Interviewer: What is the target, and where does the binder sit?

Designer: It is a DUF2808 domain-containing protein from Chroococcidiopsis. A 94-residue minibinder lays two helices against its strands and neighbouring loops. All structures and binding outcomes here are computed, not measured.

Interviewer: The target sequence is: MKVSKRLGLGLTLLASLGVLGAPSVQAVKLRDGTIQFVQPPQLVKARVTDISPGVSASYYFTIHLPQAAGEPLQKITLTQQLGKENLAFNLKGIRAETKTEPELTLGEIANDRQQKTISIGFNPPVPPGQTVTIRLRSVKNPSFGGVYLFKVAAFPPGEKVRSQYLGLGRFQFTSPGGTF

The starting binder is: SKYAFNEERQERIMRIFSRAMEKVNARDATIDAYERYNRAQSRYQQARTEEAQKTAYRAVIANGRELRRLLRQEAEEKGVSGLGLDELEDDFSD

Predicted complex (target, then binder):
């Protein structure tokens, strides 16, 4: 093995601050200049409005960026990791909101079909302490039912950043013919 | 042992697992183990102290071994071969 060294014998390294007695929010910059969240965002909820096959449905991903995040939220990626069909989403229909902003301004939106990854940027980046709900609409739900898993990752701003894996969104669709 | 779970290694392992799960048409118990493995990976990424990192690393290894075991078991039961899980021997051999 390597001791991967991200230059510091690992990631916790030395970029961490040992400030005691001050519950401070401090951005973490790793020894090699890579930026990461001090406190990671959380995937609060992932849901779909309709589990029927073949219909268009809305998919909601709710992400909380803690006050102590140390960085604003620049981008979210959604990667399909499991499912019998590749789901397609209407990129023009992507919306995002917070409690105080019913329609956030999105930045770059990209769809990498080979990696099964949709990237959704925010412009400006979302400040710490916010809860963001992203809505996507499927072109159509899958015809083959079962479990579909989407990996969710968050990115702070910067040229050299470390993404934070937030977990999996799970959607379970019915098969044609029903299930009892 | 002093292994690093960089993003490239993590992505490779998750890709191998997800392909295996698709090939075997994984049942709920195996899918649940995949979700546990992914949660362990997320916790490993979030660890900020050496102690937390060691604990999280061990959880990734333990959950990875269990997922691999369940995938092999399900593949044998279903008569499916060629999952590609041998590529992970060095990753979970501790």
């Amino acid at each position: 093995m390597k001791v991967s060294k991200r230059l510091g014998l690992g990631l916790t390294l030395l970029a961490s601050l040992g400030v005691l007695g001050a519950p401070s929010v401090q951005a973490v910059k790793l020894r090699d200049g890579t930026i990461q969240f001090v406190q990671p965002p959380q995937l609060v909820k992932a849901r779909v409005t309709d589990i029927s096959p073949g219909v268009s449905a809305s998919y909601y991903f709710t992400i909380h960026l803690p006050q102590a995040a140390g960085e604003p939220l620049q981008k979210i990626t959604l990667t399909q990791q499991l499912g019998k069909e590749n789901l397609a989403f209407n990129l023009k229909g992507i919306r995002a909101e917070t409690k105080t902003e019913p329609e956030l301004t999105l930045g770059e939106i990209a769809n990498d079909r080979q990696q099964k990854t949709i990237s959704i940027g925010f412009n400006p980046p979302v400040p710490p302490g916010q809860t963001v709900t992203i809505r996507l609409r499927s072109v159509k739900n899958p015809s083959f039912g079962g479990v579909y898993l989407f990996k969710v990752a968050a990115f702070p701003p910067g040229e050299k950043v470390r993404s934070q894996y937030l977990g999996l969104g799970r959607f379970q669709f019915t098969s044609p013919g029903g299930t009892f | 042992s002093k292994y690093a779970f960089n993003e490239e290694r993590q992505e490779r392992i998750m890709r191998i697992f997800s392909r295996a799960m698709e090939k075997v048409n994984a049942r709920d118990a195996t899918i649940d183990a995949y979700e546990r493995y992914n949660r362990a990976q997320s916790r490993y990424q979030q660890a900020r102290t050496e102690e937390a990192q060691k604990t999280a690393y061990r959880a990734v290894i333990a959950n990875g071994r269990e997922l691999r075991r369940l995938l092999r078991q399900e593949a044998e039961e279903k008569g499916v071969s060629g999952l590609g899980l041998d590529e992970l021997e060095d990753d979970f051999s501790d």

Each mutant is compared with the parent sequence, the best design so far. What does Q10S+S42V do?

Designer: Binder Gln10, in helix 1, has no steady contact; Ser42, in helix 2, touches target Tyr165 and hydrogen-bonds to its backbone. Predicted binding is far stronger, and this mutant becomes the parent sequence. Val42 rests against target Tyr165 and Leu166. Binder Met14 and Gln45 also settle against Tyr165, though Gln45 loses its backbone hydrogen bond there. Added nonpolar contact may explain the gain, but neither substitution can be credited alone.

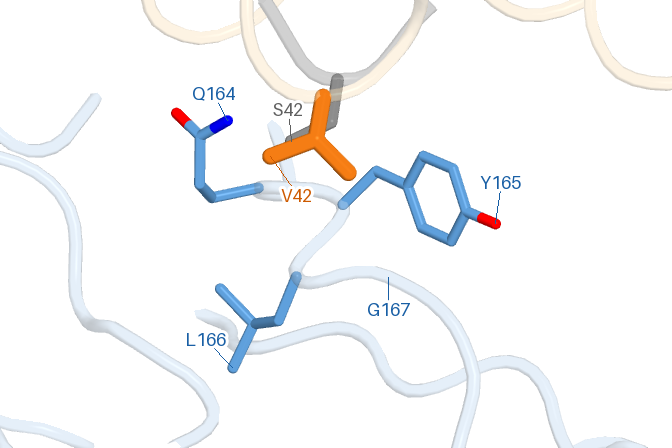
S42V beside target Gln164, Tyr165, Leu166 and Gly167, with the old side chain gray, the new one orange and target residues blue. Dashes in these pictures mark polar contacts in a single prediction; only those that persist from model to model count as bonds in the text.

Interviewer: What about D32T?

Designer: Binder Asp32, in helix 2, forms a salt bridge with target Arg170. Predicted binding is about the same, so the parent sequence stays. Thr32 has no steady partner, suggesting this bridge is dispensable.

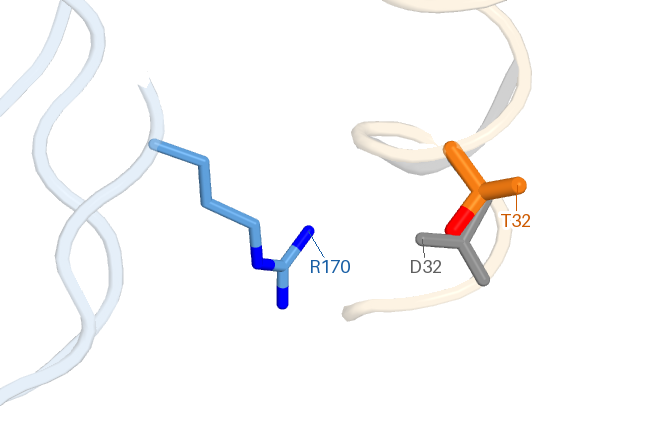
D32T beside target Arg170.

Interviewer: And V42H, replacing the valine against target Tyr165 and Leu166?

Designer: That mutant is a far poorer predicted binder. His42 touches both, plus target Gly167, but binder Tyr34 and Asn38 lose packing against target Leu168 and Tyr165, respectively. The larger, more polar ring probably disturbs how helix 2 sits.

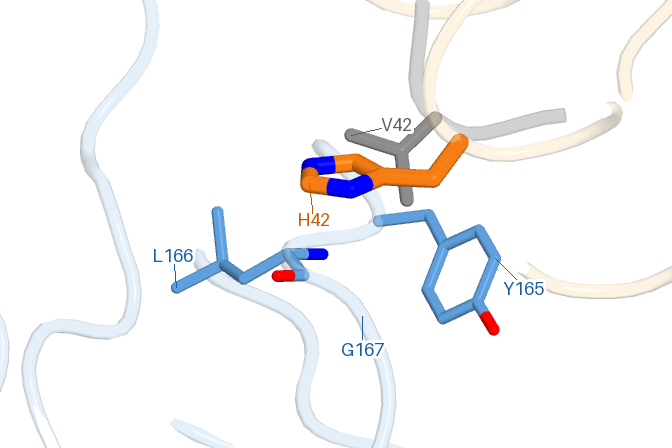
V42H with target Tyr165, Leu166 and Gly167.

Interviewer: How does E11Q+R48V fare?

Designer: Binder Glu11, in helix 1, pairs with target Lys151; Arg48, in a loop, hydrogen-bonds to target Gln164 and the backbone of Phe37 and Val38. The mutant is predicted to bind more weakly. Gln11 only grazes target Lys151 and Ser163, and Val48 has no lasting contact. Losing either set of polar interactions could be responsible.

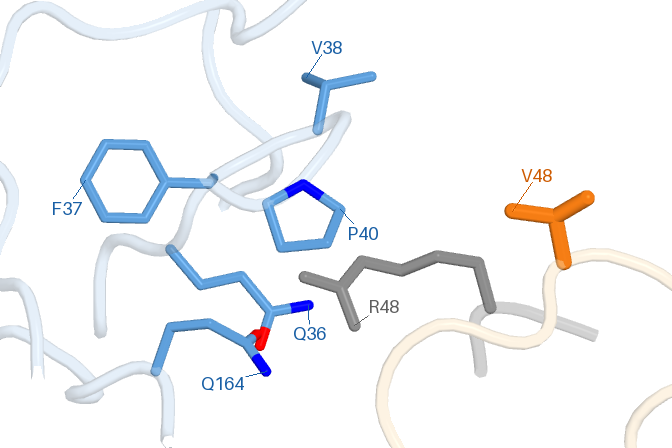
R48V with target Gln36, Phe37, Val38, Pro40 and Gln164.

Interviewer: What happens with N25L?

Designer: Binder Asn25, in a loop, just brushes target Lys84. By the score, the mutant is level with the parent sequence, which stays. Leu25 finds no steady contact, so its hydrophobic side chain presumably has little to bury against.

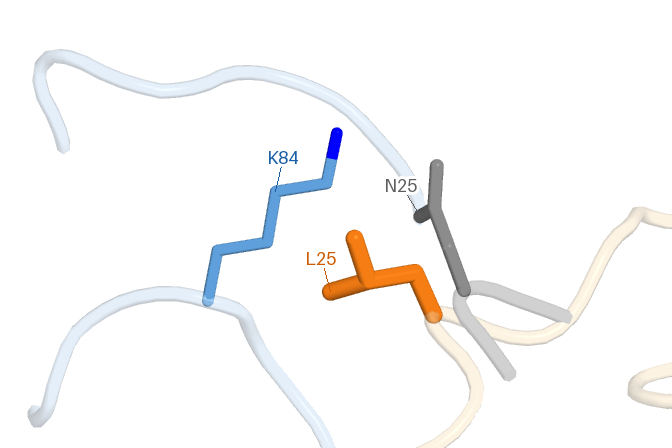
N25L near target Lys84.

Interviewer: And E11Y+Q45Y?

Designer: Binder Glu11 bridges to target Lys151, while Gln45, in helix 2, lies against target Tyr165. Predicted binding is much weaker. Tyr11 touches Lys151 without pairing charges; Tyr45 keeps the Tyr165 contact and adds a backbone hydrogen bond to target Gln164. The lost charge or the added bulk may be the cause.

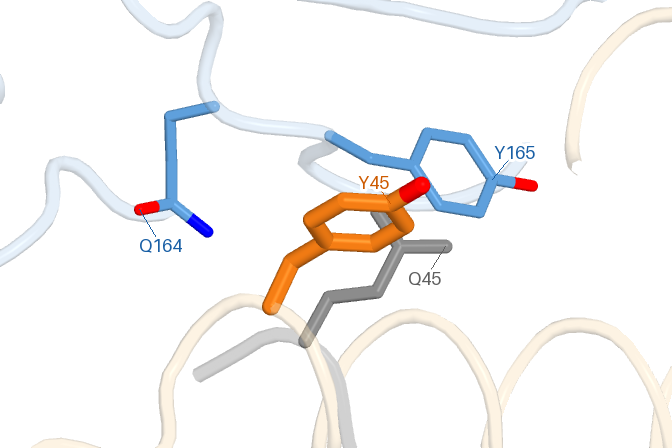
Q45Y beside target Gln164 and Tyr165.

Interviewer: What does M21Y do?

Designer: Binder Met21, in helix 1, leans on target Leu82. The mutant is far inferior by the score. Tyr21 still touches Leu82, but binder Ile31 loses that contact, and Met14 leaves target Tyr165. A rigid ring may crowd a spot that accommodates flexible methionine.

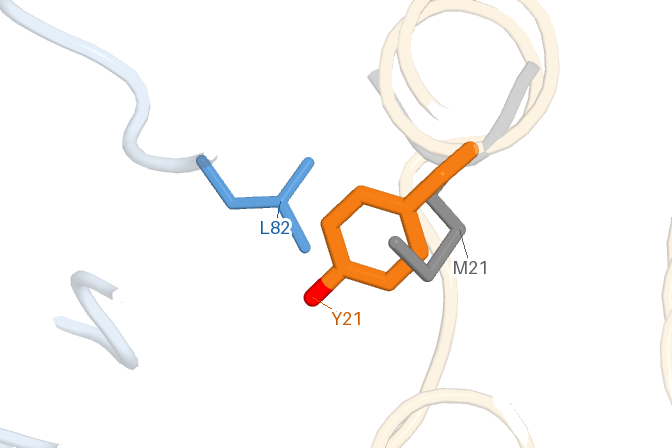
M21Y beside target Leu82.

Interviewer: How about M14D?

Designer: Binder Met14, also in helix 1, touches target Tyr165. Predicted binding hardly changes, and the substitution is not kept. Asp14 hydrogen-bonds to target Gln81 and takes over the Lys151 salt bridge from binder Glu11, so gains and losses may cancel.

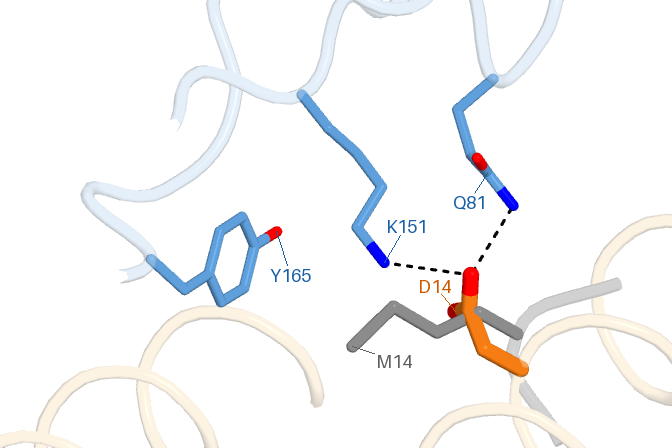
M14D with target Gln81, Lys151 and Tyr165.

Interviewer: And Q46H?

Designer: Binder Gln46, in helix 2, rests on target Pro40. This mutant is about as likely to bind, by the model, so the parent sequence stands. His46 keeps that contact and hydrogen-bonds to target Gln164 and the Tyr165 backbone. The contacts don't explain why nothing is gained.

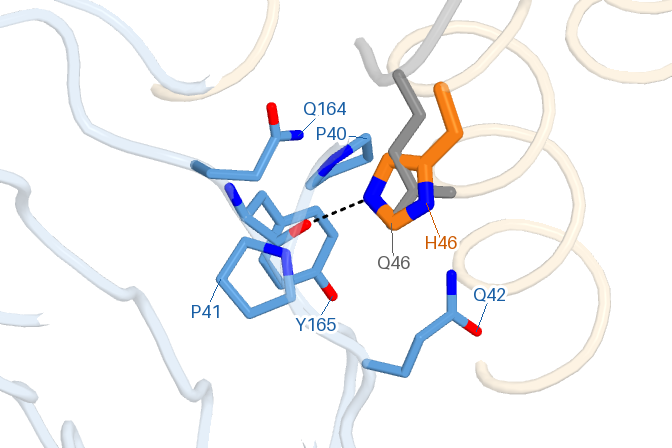
Q46H with target Pro40, Pro41, Gln42, Gln164 and Tyr165.

Interviewer: What comes of E22F+Y34E?

Designer: Binder Glu22, in helix 1, skims target Gln81, Leu82 and Gly83. Tyr34, in helix 2, hydrogen-bonds to target Gln81 and lies against Leu149 and Leu168. The mutant is far less likely to bind, by the model. It cannot be placed reliably, so its contacts are unknown. Putting a charge beside two leucines is plausibly costly, though Phe22 may contribute.

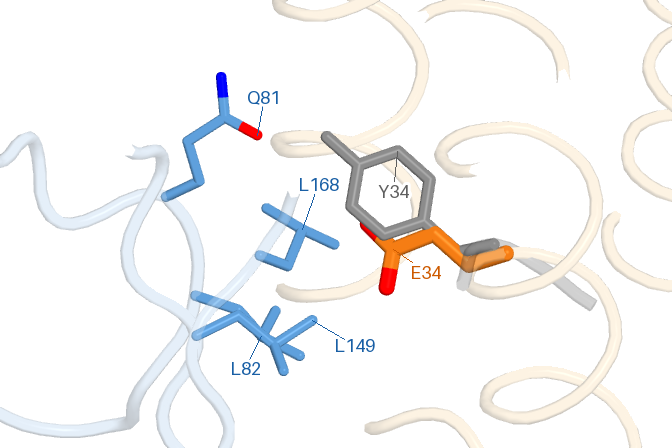
Y34E, laid onto the parent sequence's pose, with target Gln81, Leu82, Leu149 and Leu168.

Interviewer: What if Y34W alone replaces that tyrosine against target Gln81 and the two leucines?

Designer: It is a poorer predicted binder. Trp34 touches Gln81 but lacks the hydrogen bond and both leucine contacts. An aromatic ring seems insufficient; tyrosine's size and hydroxyl probably suit this partly polar, partly greasy spot.

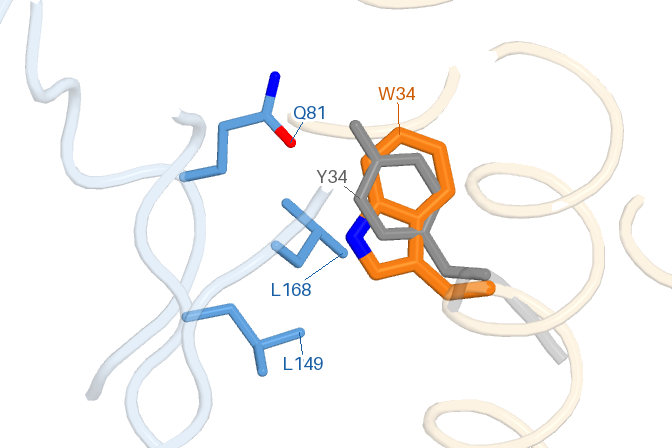
Y34W, with the old binder laid onto the new pose, beside target Gln81, Leu149 and Leu168.

Interviewer: And I31W?

Designer: Binder Ile31, in helix 2, nestles against target Leu82 and Val147. The mutant is predicted to bind much more weakly. Trp31 meets target Val147, Leu149 and Arg170, and the binder shifts, losing contacts that include its Tyr34 hydrogen bond to target Gln81. Tryptophan appears too bulky for the original fit.

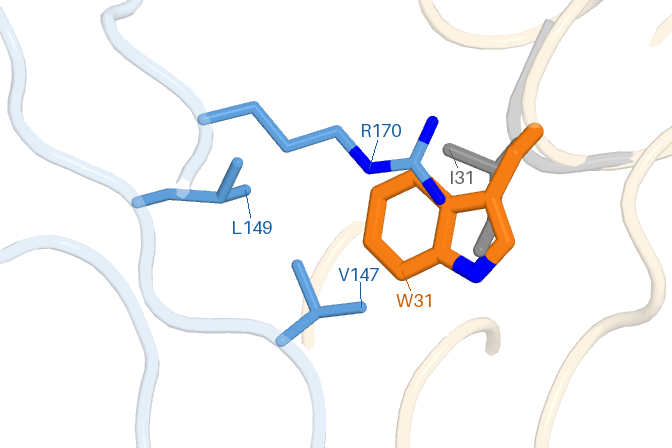
I31W, with the old binder laid onto the new pose, beside target Val147, Leu149 and Arg170.

Interviewer: What about N38F?

Designer: Binder Asn38, in helix 2, hydrogen-bonds to target Tyr165 and touches both it and Leu168. This mutant is predicted to bind more tightly and becomes the parent sequence. Phe38 spans target Lys151, Tyr165, Gly167 and Leu168, while binder Phe5 and Ser10 gain contacts with Tyr165. Broader nonpolar coverage probably outweighs the lost hydrogen bond and some packing lost elsewhere.

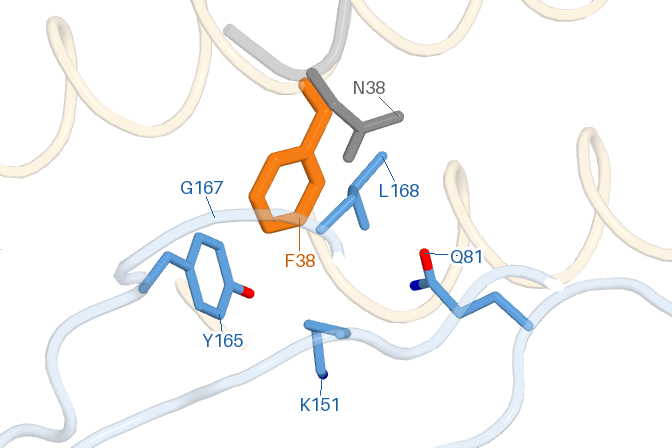
N38F with target Gln81, Lys151, Tyr165, Gly167 and Leu168.

Interviewer: How does Y34R+E35Q compare?

Designer: Binder Tyr34 still contacts target Gln81, Leu149 and Leu168; its neighbour Glu35 touches Leu168 and pairs with target Arg170. Predicted binding is far weaker, and no dependable arrangement emerges. The substitutions remove a ring and an acid while adding positive charge near a site bearing lysine and arginine. Any of these could matter.

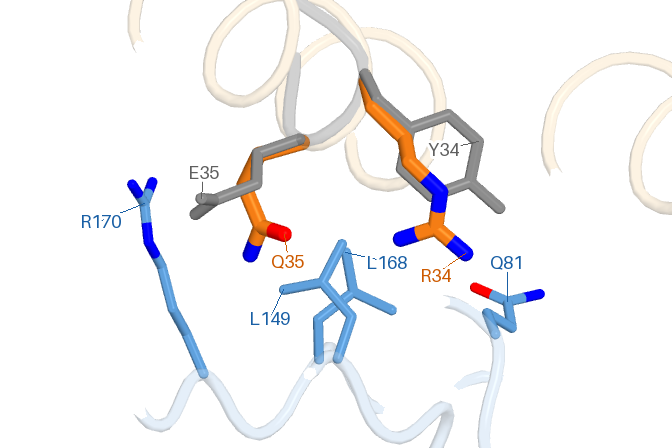
Y34R+E35Q, laid onto the parent sequence's pose, with target Gln81, Leu149, Leu168 and Arg170.

Interviewer: And Q45R+Q46I?

Designer: Binder Gln45 now hydrogen-bonds to target Gln164 and the backbone of Ser163 and Tyr165, while Gln46 rests on target Pro40. The mutant is a much poorer predicted binder. Arg45 bonds to Ser163 but sits close to target Arg162, and Ile46 leaves Pro40. Binder Phe5, Glu7 and Ser10 also lose contacts. Repulsion between the arginines is a plausible cause, though the two substitutions aren't separated.

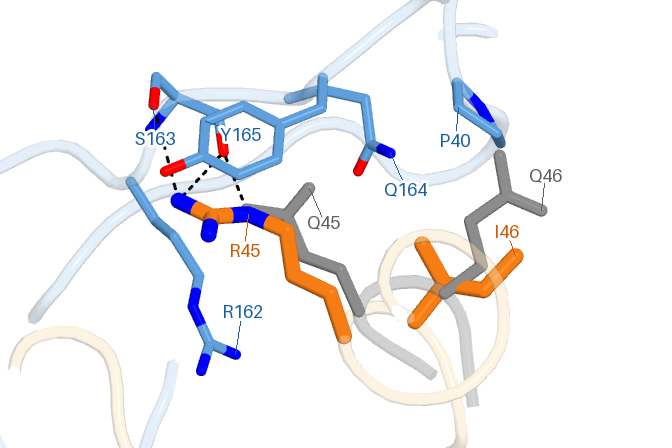
Q45R+Q46I with target Pro40, Arg162, Ser163, Gln164 and Tyr165.

Interviewer: Which design comes out best overall?

Designer: The one carrying Q10S+N38F+S42V. It is a far better predicted binder than the start, with a confidently modelled interface.

Its sequence is: SKYAFNEERSERIMRIFSRAMEKVNARDATIDAYERYFRAQVRYQQARTEEAQKTAYRAVIANGRELRRLLRQEAEEKGVSGLGLDELEDDFSD

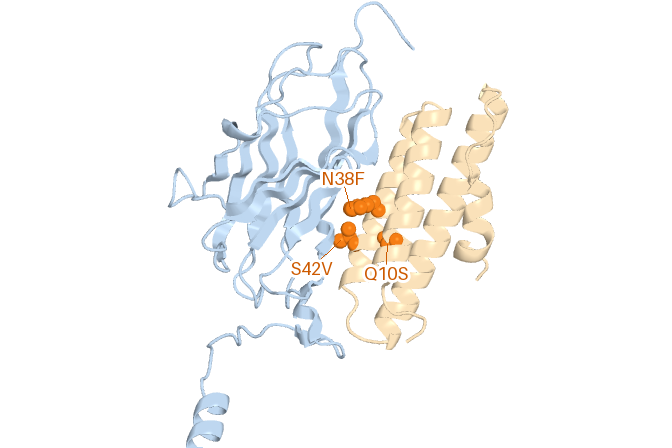
The final complex, with the target pale blue, the binder pale orange and the side chains that differ from the start as orange spheres.

Interviewer: What does this target want from a binder?

Designer: The predictions favor a closely fitted, largely nonpolar face on helix 2. That means a medium aliphatic side chain at binder position 31 against target Leu82 and Val147, tyrosine at 34 between target Gln81, Leu149 and Leu168, and phenylalanine at 38 over target Tyr165 and Leu168. Compact valine suits position 42, although its gain comes together with Ser10.

Around that face, they favor acids opposite target Lys151 and Arg170, as binder Glu11 and Glu35 provide, and a neutral hydrogen-bonding residue at 45, though that evidence rests mainly on paired substitutions. Binder positions 14, 25, 32 and 46 each tolerate the change tried. The predictions argue against bulky rings at 21, 31 and 42, against replacing Tyr34 and, less certainly, against positive charge near target Arg162.